Notes on a designed minibinder and its target

The target is a DUF3836 domain-containing protein from unclassified Dysgonomonas, and the binder is a minibinder of 89 residues. Every structure and every outcome below was computed, not measured, so experiments might tell a different story.

Target sequence: MKTKTFILIAVLFSSVSLFSQQRGTIVYNNIDNTGSVTTKECIAVDKQTLAPLTKSTYIFDADGNKIEKVVYTWSNSGWVAKQKNEYQCASSNQLASLIYTEWNAEKGEWSDKSEYLLHTYNDGGEWVATSQMRIDNTITNLVTEK
Starting binder sequence: DDDDAEVEVTAKIPGLPKDVEVTLVEGDDIEIKDMKLDDDGTLRFSIKKADIPNALLLIKKKDDILNILKLIKDKNGNPTYTVLKRKKQ

Predicted starting complex, target first:
Amino acid sequence: MKTKTFILIAVLFSSVSLFSQQRGTIVYNNIDNTGSVTTKECIAVDKQTLAPLTKSTYIFDADGNKIEKVVYTWSNSGWVAKQKNEYQCASSNQLASLIYTEWNAEKGEWSDKSEYLLHTYNDGGEWVATSQMRIDNTITNLVTEK
Amino acid sequence: DDDDAEVEVTAKIPGLPKDVEVTLVEGDDIEIKDMKLDDDGTLRFSIKKADIPNALLLIKKKDDILNILKLIKDKNGNPTYTVLKRKKQ
Repeated sequence: MKTKTFILIAVLFSSVSLFSQQRGTIVYNNIDNTGSVTTKECIAVDKQTLAPLTKSTYIFDADGNKIEKVVYTWSNSGWVAKQKNEYQCASSNQLASLIYTEWNAEKGEWSDKSEYLLHTYNDGGEWVATSQMRIDNTITNLVTEK
Repeated sequence: DDDDAEVEVTAKIPGLPKDVEVTLVEGDDIEIKDMKLDDDGTLRFSIKKADIPNALLLIKKKDDILNILKLIKDKNGNPTYTVLKRKKQ
């Protein structure tokens, strides 16, 4: 019986000189700060073969808080969506919650089900707990904190 | 310098099915290497020590989240974890 080895979707991105030395990957970053939001695109390629591996796109609000991340994987000759996070920050740069949604490749659309994660921190900014709830995006009464 | 070192994390989660998927859902720029799940439910992987407090892993089977694994450091600064309880509804 074999233990499955999982390949994580975590994308290594950085300036090329810093992270390409640690992973055998090269990351290209494109930042567009000309609109009402800042967008960032990070493309990771294999350092030796230059084959595309993953792409992550980000949206930041005017205060610089991350509001969305989408991860893509390379398949044949194109980027295929894999998953996304939608973020909500607290009054600081601290993440209060995120909504995790997977791409449904069979239907060519984002899944109707998402995972809502709500973080609690103490006064020192240290993580205390995370609440998790599944959300059905087709019939949604958004959960308010209680 | 010490925080840039890669460390191995071992998480013993009894009763974990063999066909789970582990997904990093928090931790921009975090790289998880050499992930393996042993028959006894031991999950092993490598991560930079500095990334440990920022990493949140979901362990799932199909559409079910079985466990949320929050990486932490113990009182000695050594890598460890806590397993959060998952509500299905």

The first variant carried two mutations, E31Y and K70I. In the parent, here the starting design, the binder's Glu31 sat in a loop and only brushed the target's Arg23, while Lys70, on strand 6, lay against the target's Trp127. The variant ranked far worse, so the parent stayed as it was. The model could not settle on a reliable placement, so no new contacts can be read. One plausible factor is that both mutations removed a charge, leaving Arg23 without its acidic neighbor.

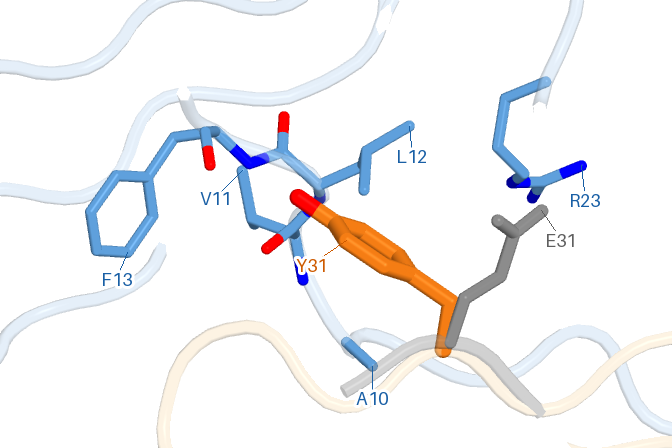
Close-up of E31Y laid onto the earlier design's pose, with the old side chain in gray, the new one in orange and target residues including Phe13 and Arg23 in blue. Dashes in these pictures mark polar contacts in a single prediction; a bond that most other predictions lack is treated as absent in the text.

Next came E26D and L84F. The binder's Glu26, on strand 2, lay against the target's Leu95, Leu98 and His119 and hydrogen-bonded to His119. Leu84, in a loop, rested on the target's Thr130. Predicted binding was weaker, and the parent was kept. Again the placement was too uncertain to show what the new residues touched. Aspartate keeps the charge of glutamate but is shorter, which may have cost it reach; the effect of Phe84 cannot be separated.

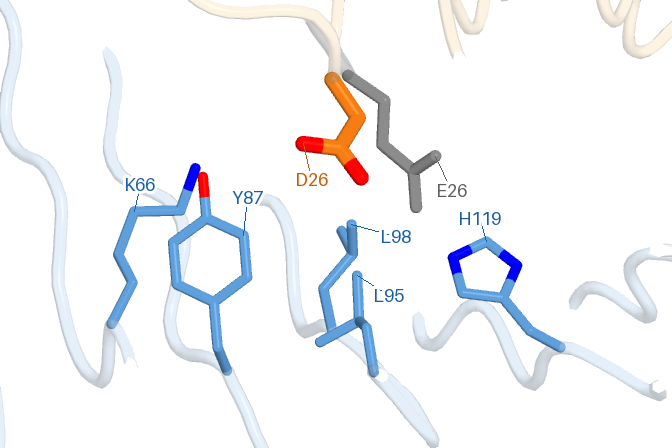
Close-up of E26D with the target's Lys66, Tyr87, Leu95, Leu98 and His119.

The following variant combined D19W and L37Q. Asp19, in a loop, and Leu37, on strand 3, had no steady contact with the target. The variant ranked far better and became the new parent, carrying both Trp19 and Gln37. Neither new residue touched the target steadily. The pose shifted instead: the backbone of Leu24 gained a hydrogen bond to the target's Gln83, and Glu26 gained a hydrogen bond to Asn85 and contact with Tyr87 while giving up Leu95. Those contacts may have contributed, but they do not show which mutation mattered.

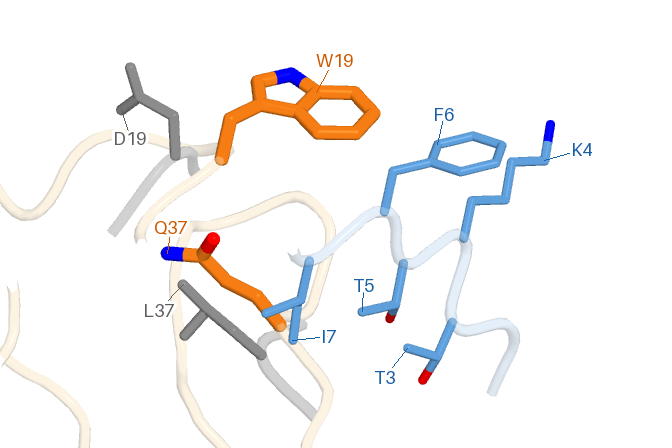
Close-up of L37Q and D19W with target residues Thr3 to Ile7.

Against this new parent, the next variant tested E31V and D39Q. Glu31 now lay against the target's Gln22, and Asp39, in a loop, made no steady contact. The pair was expected to hurt binding badly, and both mutations were dropped. No trustworthy pose emerged. Valine is smaller than glutamate and uncharged, so it may have suited the polar Gln22 less well, though D39Q could also have played a part.

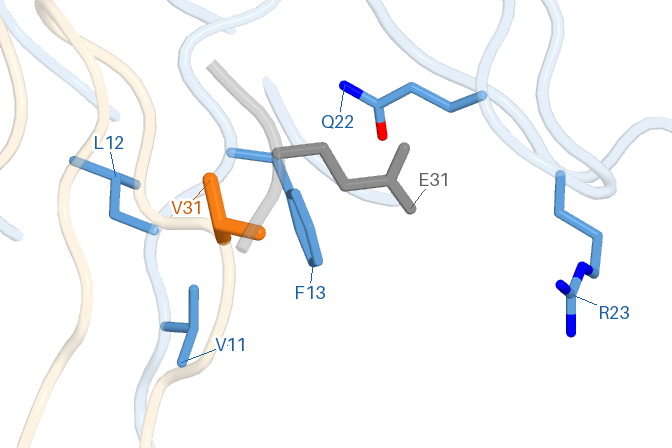
Close-up of E31V laid onto the earlier design's pose, with target residues including Gln22 and Arg23.

L43K and Q89E were tried together next. Leu43, on strand 4, had no steady target contact, whereas Gln89, in the loop near the binder's end, rested on the target's Met133. The result was a large predicted loss, and the parent did not change. The new contacts could not be read with any confidence. L43K put a charge where an oily side chain had been, which may have been unfavorable, but the two mutations cannot be told apart.

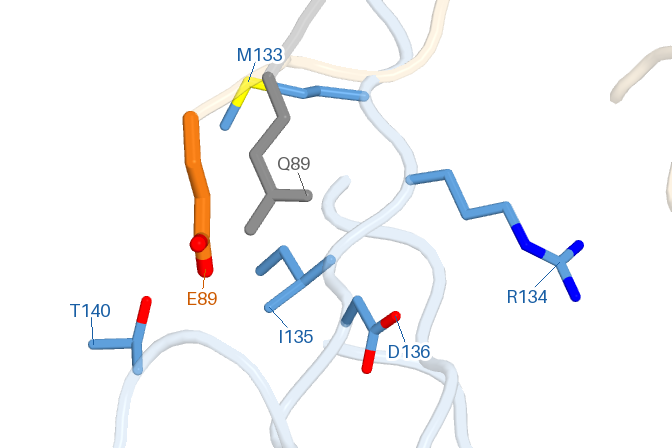
Close-up of Q89E laid onto the earlier design's pose, with target residues including Met133, Arg134 and Ile135.

Then came D63E and R86A, both in loops. Asp63 had no steady contact with the target; Arg86 lightly met the target's Glu115 and Gln132. Affinity was expected to be greatly reduced, and the parent was retained. The backbone of Glu63 gained a hydrogen bond to the target's Arg134, but Ala86 kept only a faint contact with Gln132. The pose also shifted, and Glu26 lost its salt bridge with the target's Lys66. Alanine has no positive charge to offer Glu115, which probably did not help.

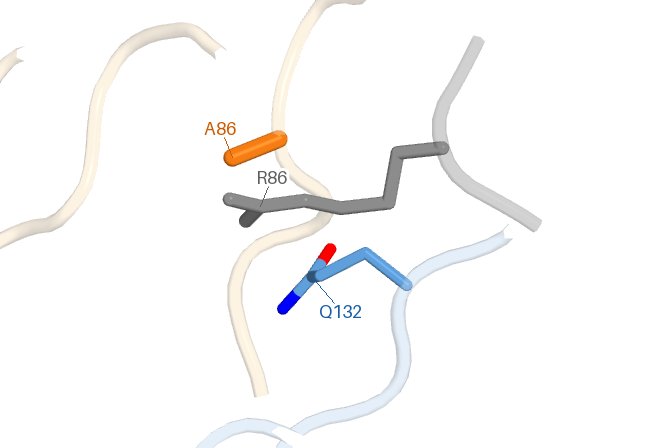
Close-up of R86A, with the old binder laid onto the new pose, and the target's Gln132.

The next variant held T23A and D38E. Thr23, on strand 2, lightly touched the target's Gln83 and Tyr100, while Asp38, on strand 3, made no steady contact. The variant ranked far worse and was set aside. Ala23 kept the same light contacts, and Glu38 gained none. With the shift in pose, Glu26 exchanged its salt bridge with Lys66 for a hydrogen bond to His119, and losing that pairing of opposite charges may have mattered. The contacts at the two mutated positions do not themselves explain so large a drop.

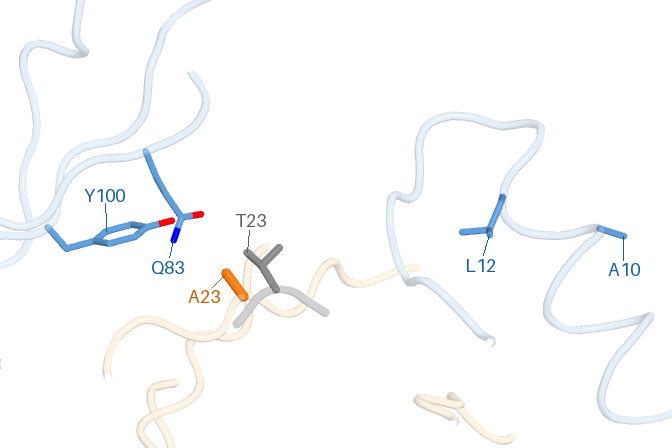
Close-up of T23A with the target's Ala10, Leu12, Gln83 and Tyr100.

E31M and Q89Y followed. Glu31 still lay against Gln22 in the parent, and Gln89 against Met133. Predicted binding was much weaker, and neither mutation was kept. Once more the model offered no dependable placement. Tyrosine, valine and methionine at position 31 all lack the negative charge of glutamate, and that charge may be worth keeping near Arg23. Every one of them was tested alongside a second mutation, however.

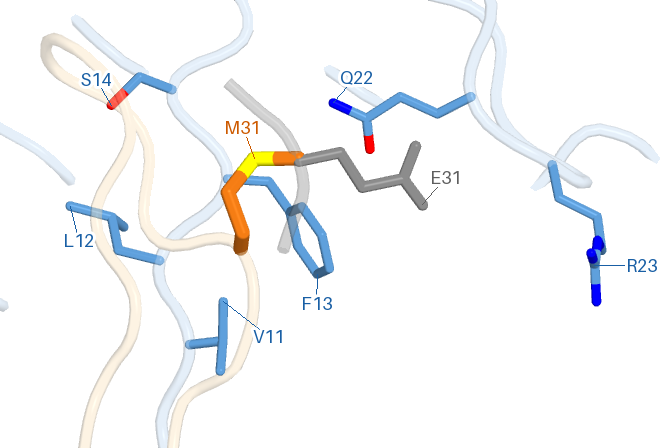
Close-up of E31M laid onto the earlier design's pose, with target residues including Ser14, Gln22 and Arg23.

The next pair was W19D, which restored the starting residue, and V25L. Trp19 had no steady contact with the target. Val25, on strand 2, lay against the target's Tyr100, and its backbone hydrogen-bonded to Asn85. This variant ranked better and became the parent, now with Asp19, Gln37 and Leu25. Leu25 kept both of its predecessor's contacts, and after a shift in pose Val22 gained contact with the target's Leu18 and Phe19, plus a backbone-to-backbone hydrogen bond with Leu18. Leucine offers more oily surface than valine, which may have suited Tyr100, but the share due to W19D is unknown.

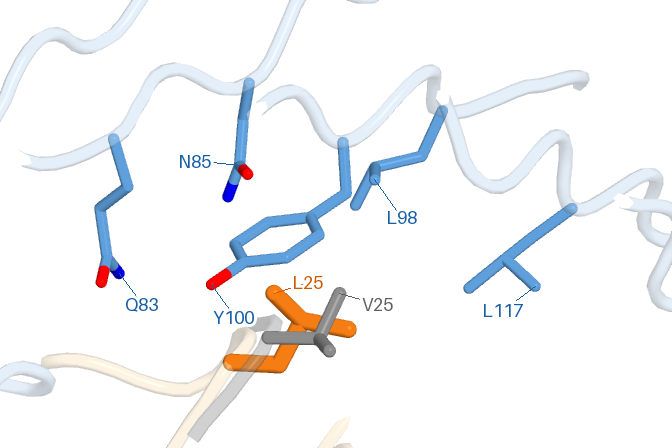
Close-up of V25L with the target's Gln83, Asn85, Leu98, Tyr100 and Leu117.

L25V was then combined with Q37Y. Leu25 held the contacts just described, and Gln37, on strand 3, now rested on the target's Phe19. The outcome was a large predicted loss, so Leu25 and Gln37 stayed. Val25 still met Asn85 and Tyr100, but Tyr37 had no steady target contact, and Val22 lost its contacts with Leu18 and Phe19. The loss of that oily contact is a likely contributor, whichever mutation caused it.

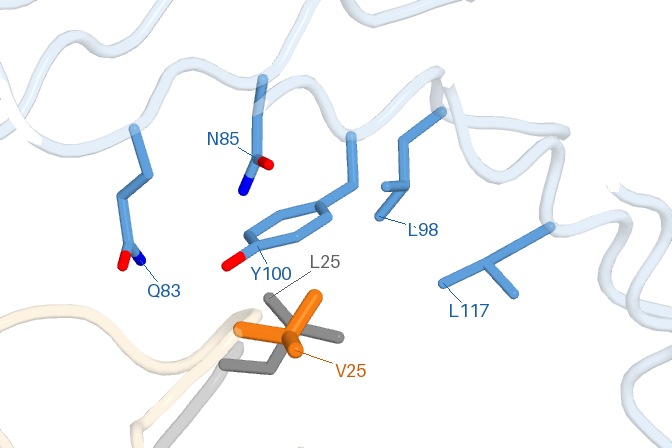
Close-up of L25V with the target's Gln83, Asn85, Leu98, Tyr100 and Leu117.

L25E came next, together with K87L. Lys87, in a loop, rested on the target's Ser131 and shared a backbone-to-backbone hydrogen bond with Gln132; Leu25 was as before. The variant ranked far worse, and the parent stood. The predicted placement was too unsure for its contacts to be trusted. A charged glutamate is a poor substitute for an oily leucine against Tyr100, which may account for part of the loss.

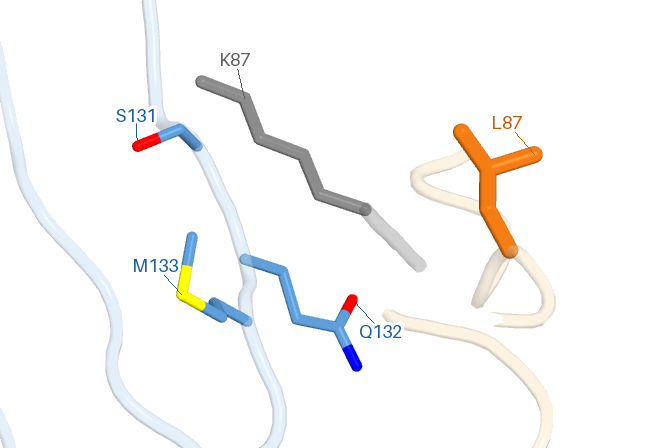
Close-up of K87L laid onto the earlier design's pose, with the target's Ser131, Gln132 and Met133.

E21L and K70R were paired next. Glu21, on strand 2, just grazed the target's Ser17, and Lys70 lay against Trp127. The change was expected to reduce affinity, and the parent was retained. Leu21 had no steady contact, while Arg70 still rested on Trp127. Val22 lost its contacts with Leu18 and Phe19, and that loss of oily contact may be the reason.

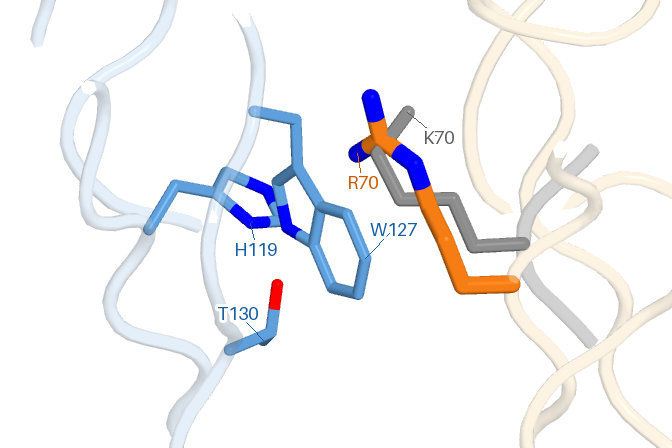
Close-up of K70R with the target's His119, Trp127 and Thr130.

The next variant carried L25A and L58F. Both leucines touched Tyr100 in the parent, Leu25 from strand 2 and Leu58 from strand 5. Binding was predicted to be far weaker, and both leucines were kept. Ala25 held the backbone hydrogen bond to Asn85 but lost Tyr100, while Phe58 still reached it. Lys60 gave up its salt bridge with the target's Glu102 and came close to Lys82, a like charge. Alanine is probably too small to replace leucine here, though the part played by L58F remains open.

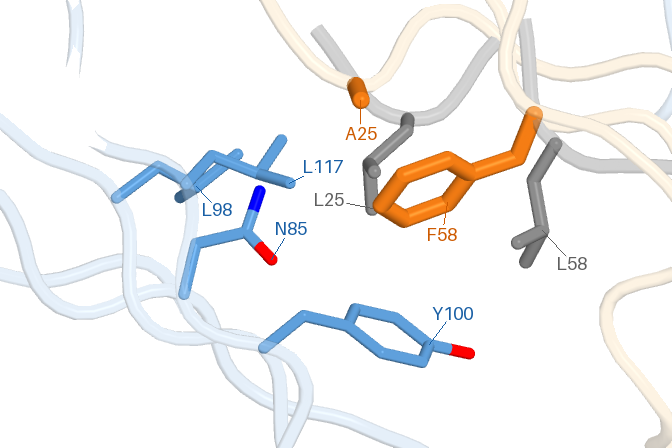
Close-up of L25A and L58F with the target's Asn85, Leu98, Tyr100 and Leu117.

E26I was tested with K70R. Glu26 lay against the target's Leu98, and Lys70 against Trp127. The pair ranked far worse and went no further. The binder took up a different pose, in which Ile26 had no steady contact and Arg70 formed a salt bridge with the target's Glu41 while sitting close to the like-charged Lys55. Isoleucine cannot supply glutamate's charge, which may have weakened the original placement.

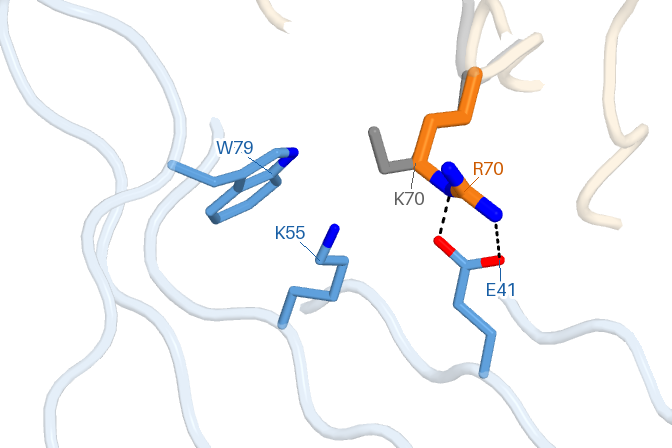
Close-up of K70R, with the old binder laid onto the new pose, and the target's Glu41, Lys55 and Trp79.

I32T and R86N then changed two loop positions. Ile32 rested on the target's Leu18. Arg86 formed a salt bridge with Glu115 and lay against Gln132, although it was also near the like-charged Arg134. A large loss was predicted, and the parent was unchanged. No reliable pose was available to show the new contacts. Asparagine carries no charge to pair with Glu115, and threonine is less oily than isoleucine beside Leu18; either could have contributed.

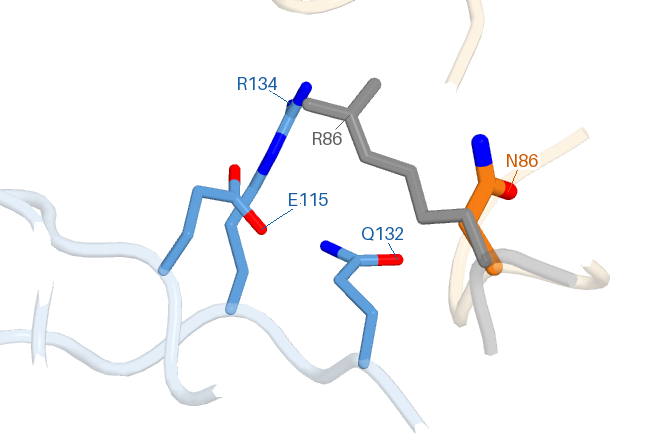
Close-up of R86N with the target's Glu115, Gln132 and Arg134.

The next mutations were L24F and I68Q. Leu24, on strand 2, touched the target's Ser14, and Ile68, on strand 6, lay against Leu117 and Gln132. The variant was expected to bind much less well, so neither was adopted. Phe24 moved to Leu18, and Gln68 made only light contact with its old partners. Arg86 and Lys87 also lost their contacts with Gln132. Replacing oily isoleucine with polar glutamine probably weakened the contact with Leu117.

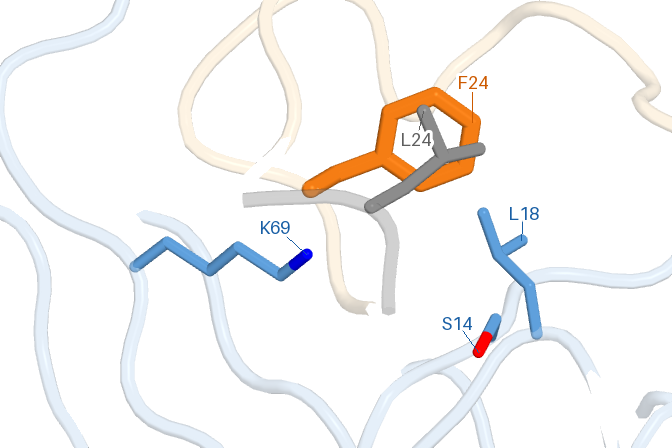
Close-up of L24F with the target's Ser14, Leu18 and Lys69.

E26M and I65L were tried after that. Glu26 lay against Leu98; Ile65, on strand 6, against Tyr100 and Glu115. The pair ranked far worse, and the parent held. Met26 swapped Leu98 for Leu95, and Leu65 kept Glu115 but lost Tyr100. The backbone of Leu25 now hydrogen-bonded to Tyr87 instead of Asn85. Reduced contact with Tyr100 may be part of the answer, but the two mutations are not separable.

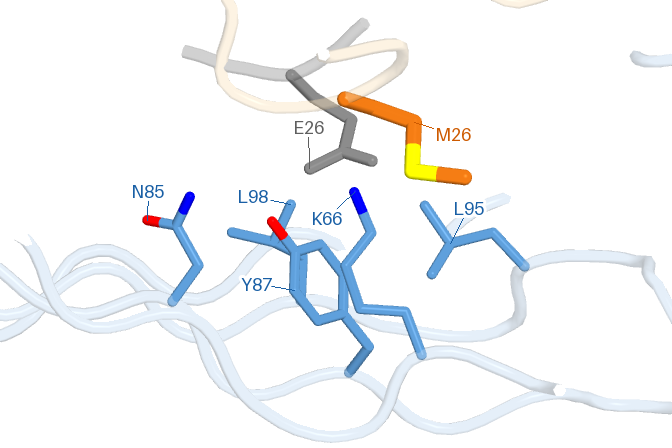
Close-up of E26M with the target's Lys66, Asn85, Tyr87, Leu95 and Leu98.

Another variant joined L24I to L43A. Leu24 touched Ser14, and Leu43 now lay against Phe19. Predicted binding was weaker, and both leucines remained. Ile24 left Ser14 for slight contact with the target's Lys69 and Asn85, Ala43 reached nothing steadily, and Val22 lost Leu18 and Phe19. Alanine is much smaller than leucine, so less oily contact with Phe19 is a reasonable guess at the cause.

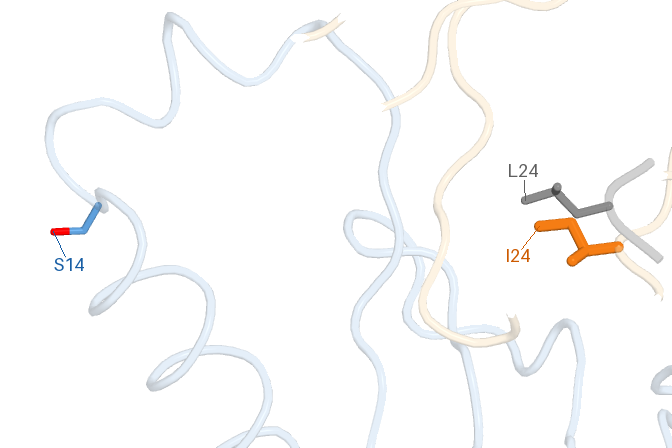
Close-up of L24I with the target's Ser14.

V22N and K87N were tested together. Val22 lay against Leu18 and Phe19, with its backbone bonded to that of Leu18, and Lys87 rested on Ser131 with a backbone bond to Gln132. The variant ranked worse, so the parent was kept. Asn22 had no steady contact; Asn87 kept the backbone bond but lost Ser131. Polar asparagine was probably a poor match for the oily Leu18 and Phe19.

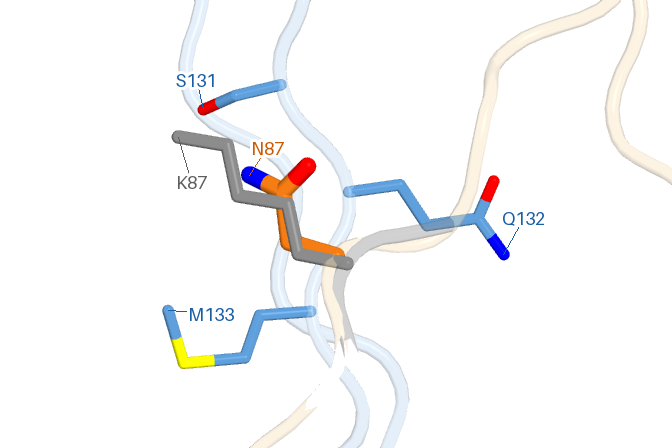
Close-up of K87N with the target's Ser131, Gln132 and Met133.

The best design overall was therefore the parent carrying L37Q and V25L, with Asp19 as in the starting sequence. It ranked far better than the starting design.

Final binder sequence: DDDDAEVEVTAKIPGLPKDVEVTLLEGDDIEIKDMKQDDDGTLRFSIKKADIPNALLLIKKKDDILNILKLIKDKNGNPTYTVLKRKKQ

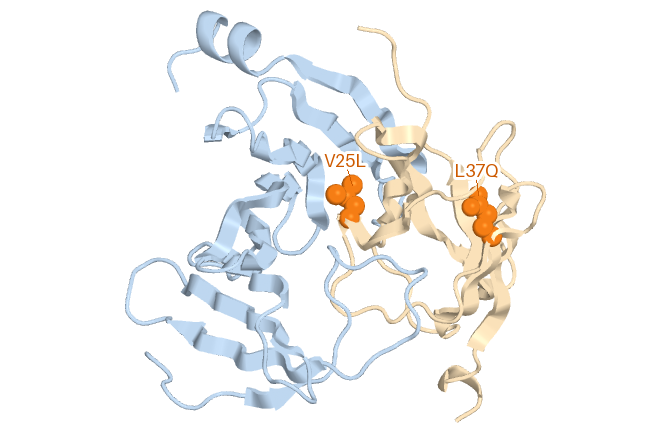
The whole final complex, with the target in pale blue, the binder in pale orange and the side chains that differ from the start as orange spheres.

What the predictions favor for this target is an oily core with charged partners around it. Leu25 is the preferred residue against Tyr100: valine, alanine and glutamate there all came with worse rankings than leucine, though always beside another mutation. Leu58 and Ile65 also meet Tyr100. Val22, Ile32 and Leu43 suit the oily patch of Leu18 and Phe19, and Ile68 suits Leu117. At these positions the predictions advise against polar, charged or much smaller side chains, with the same caution about paired mutations.

Around that core, acidic residues belong near the target's lysines and basic ones near its glutamates. In the final model Asp28 pairs with Lys69, Lys60 with Glu102 and Arg86 with Glu115. Losing the charge at position 86 went with large predicted losses both times, though never as a lone change. Glu26 and Glu31 are also best left alone, since no tested replacement ranked better. Lys70 beside Trp127 is favored over isoleucine or arginine, again with the effect of the companion mutations unresolved. Gln37 is worth keeping, but its own contribution was never isolated.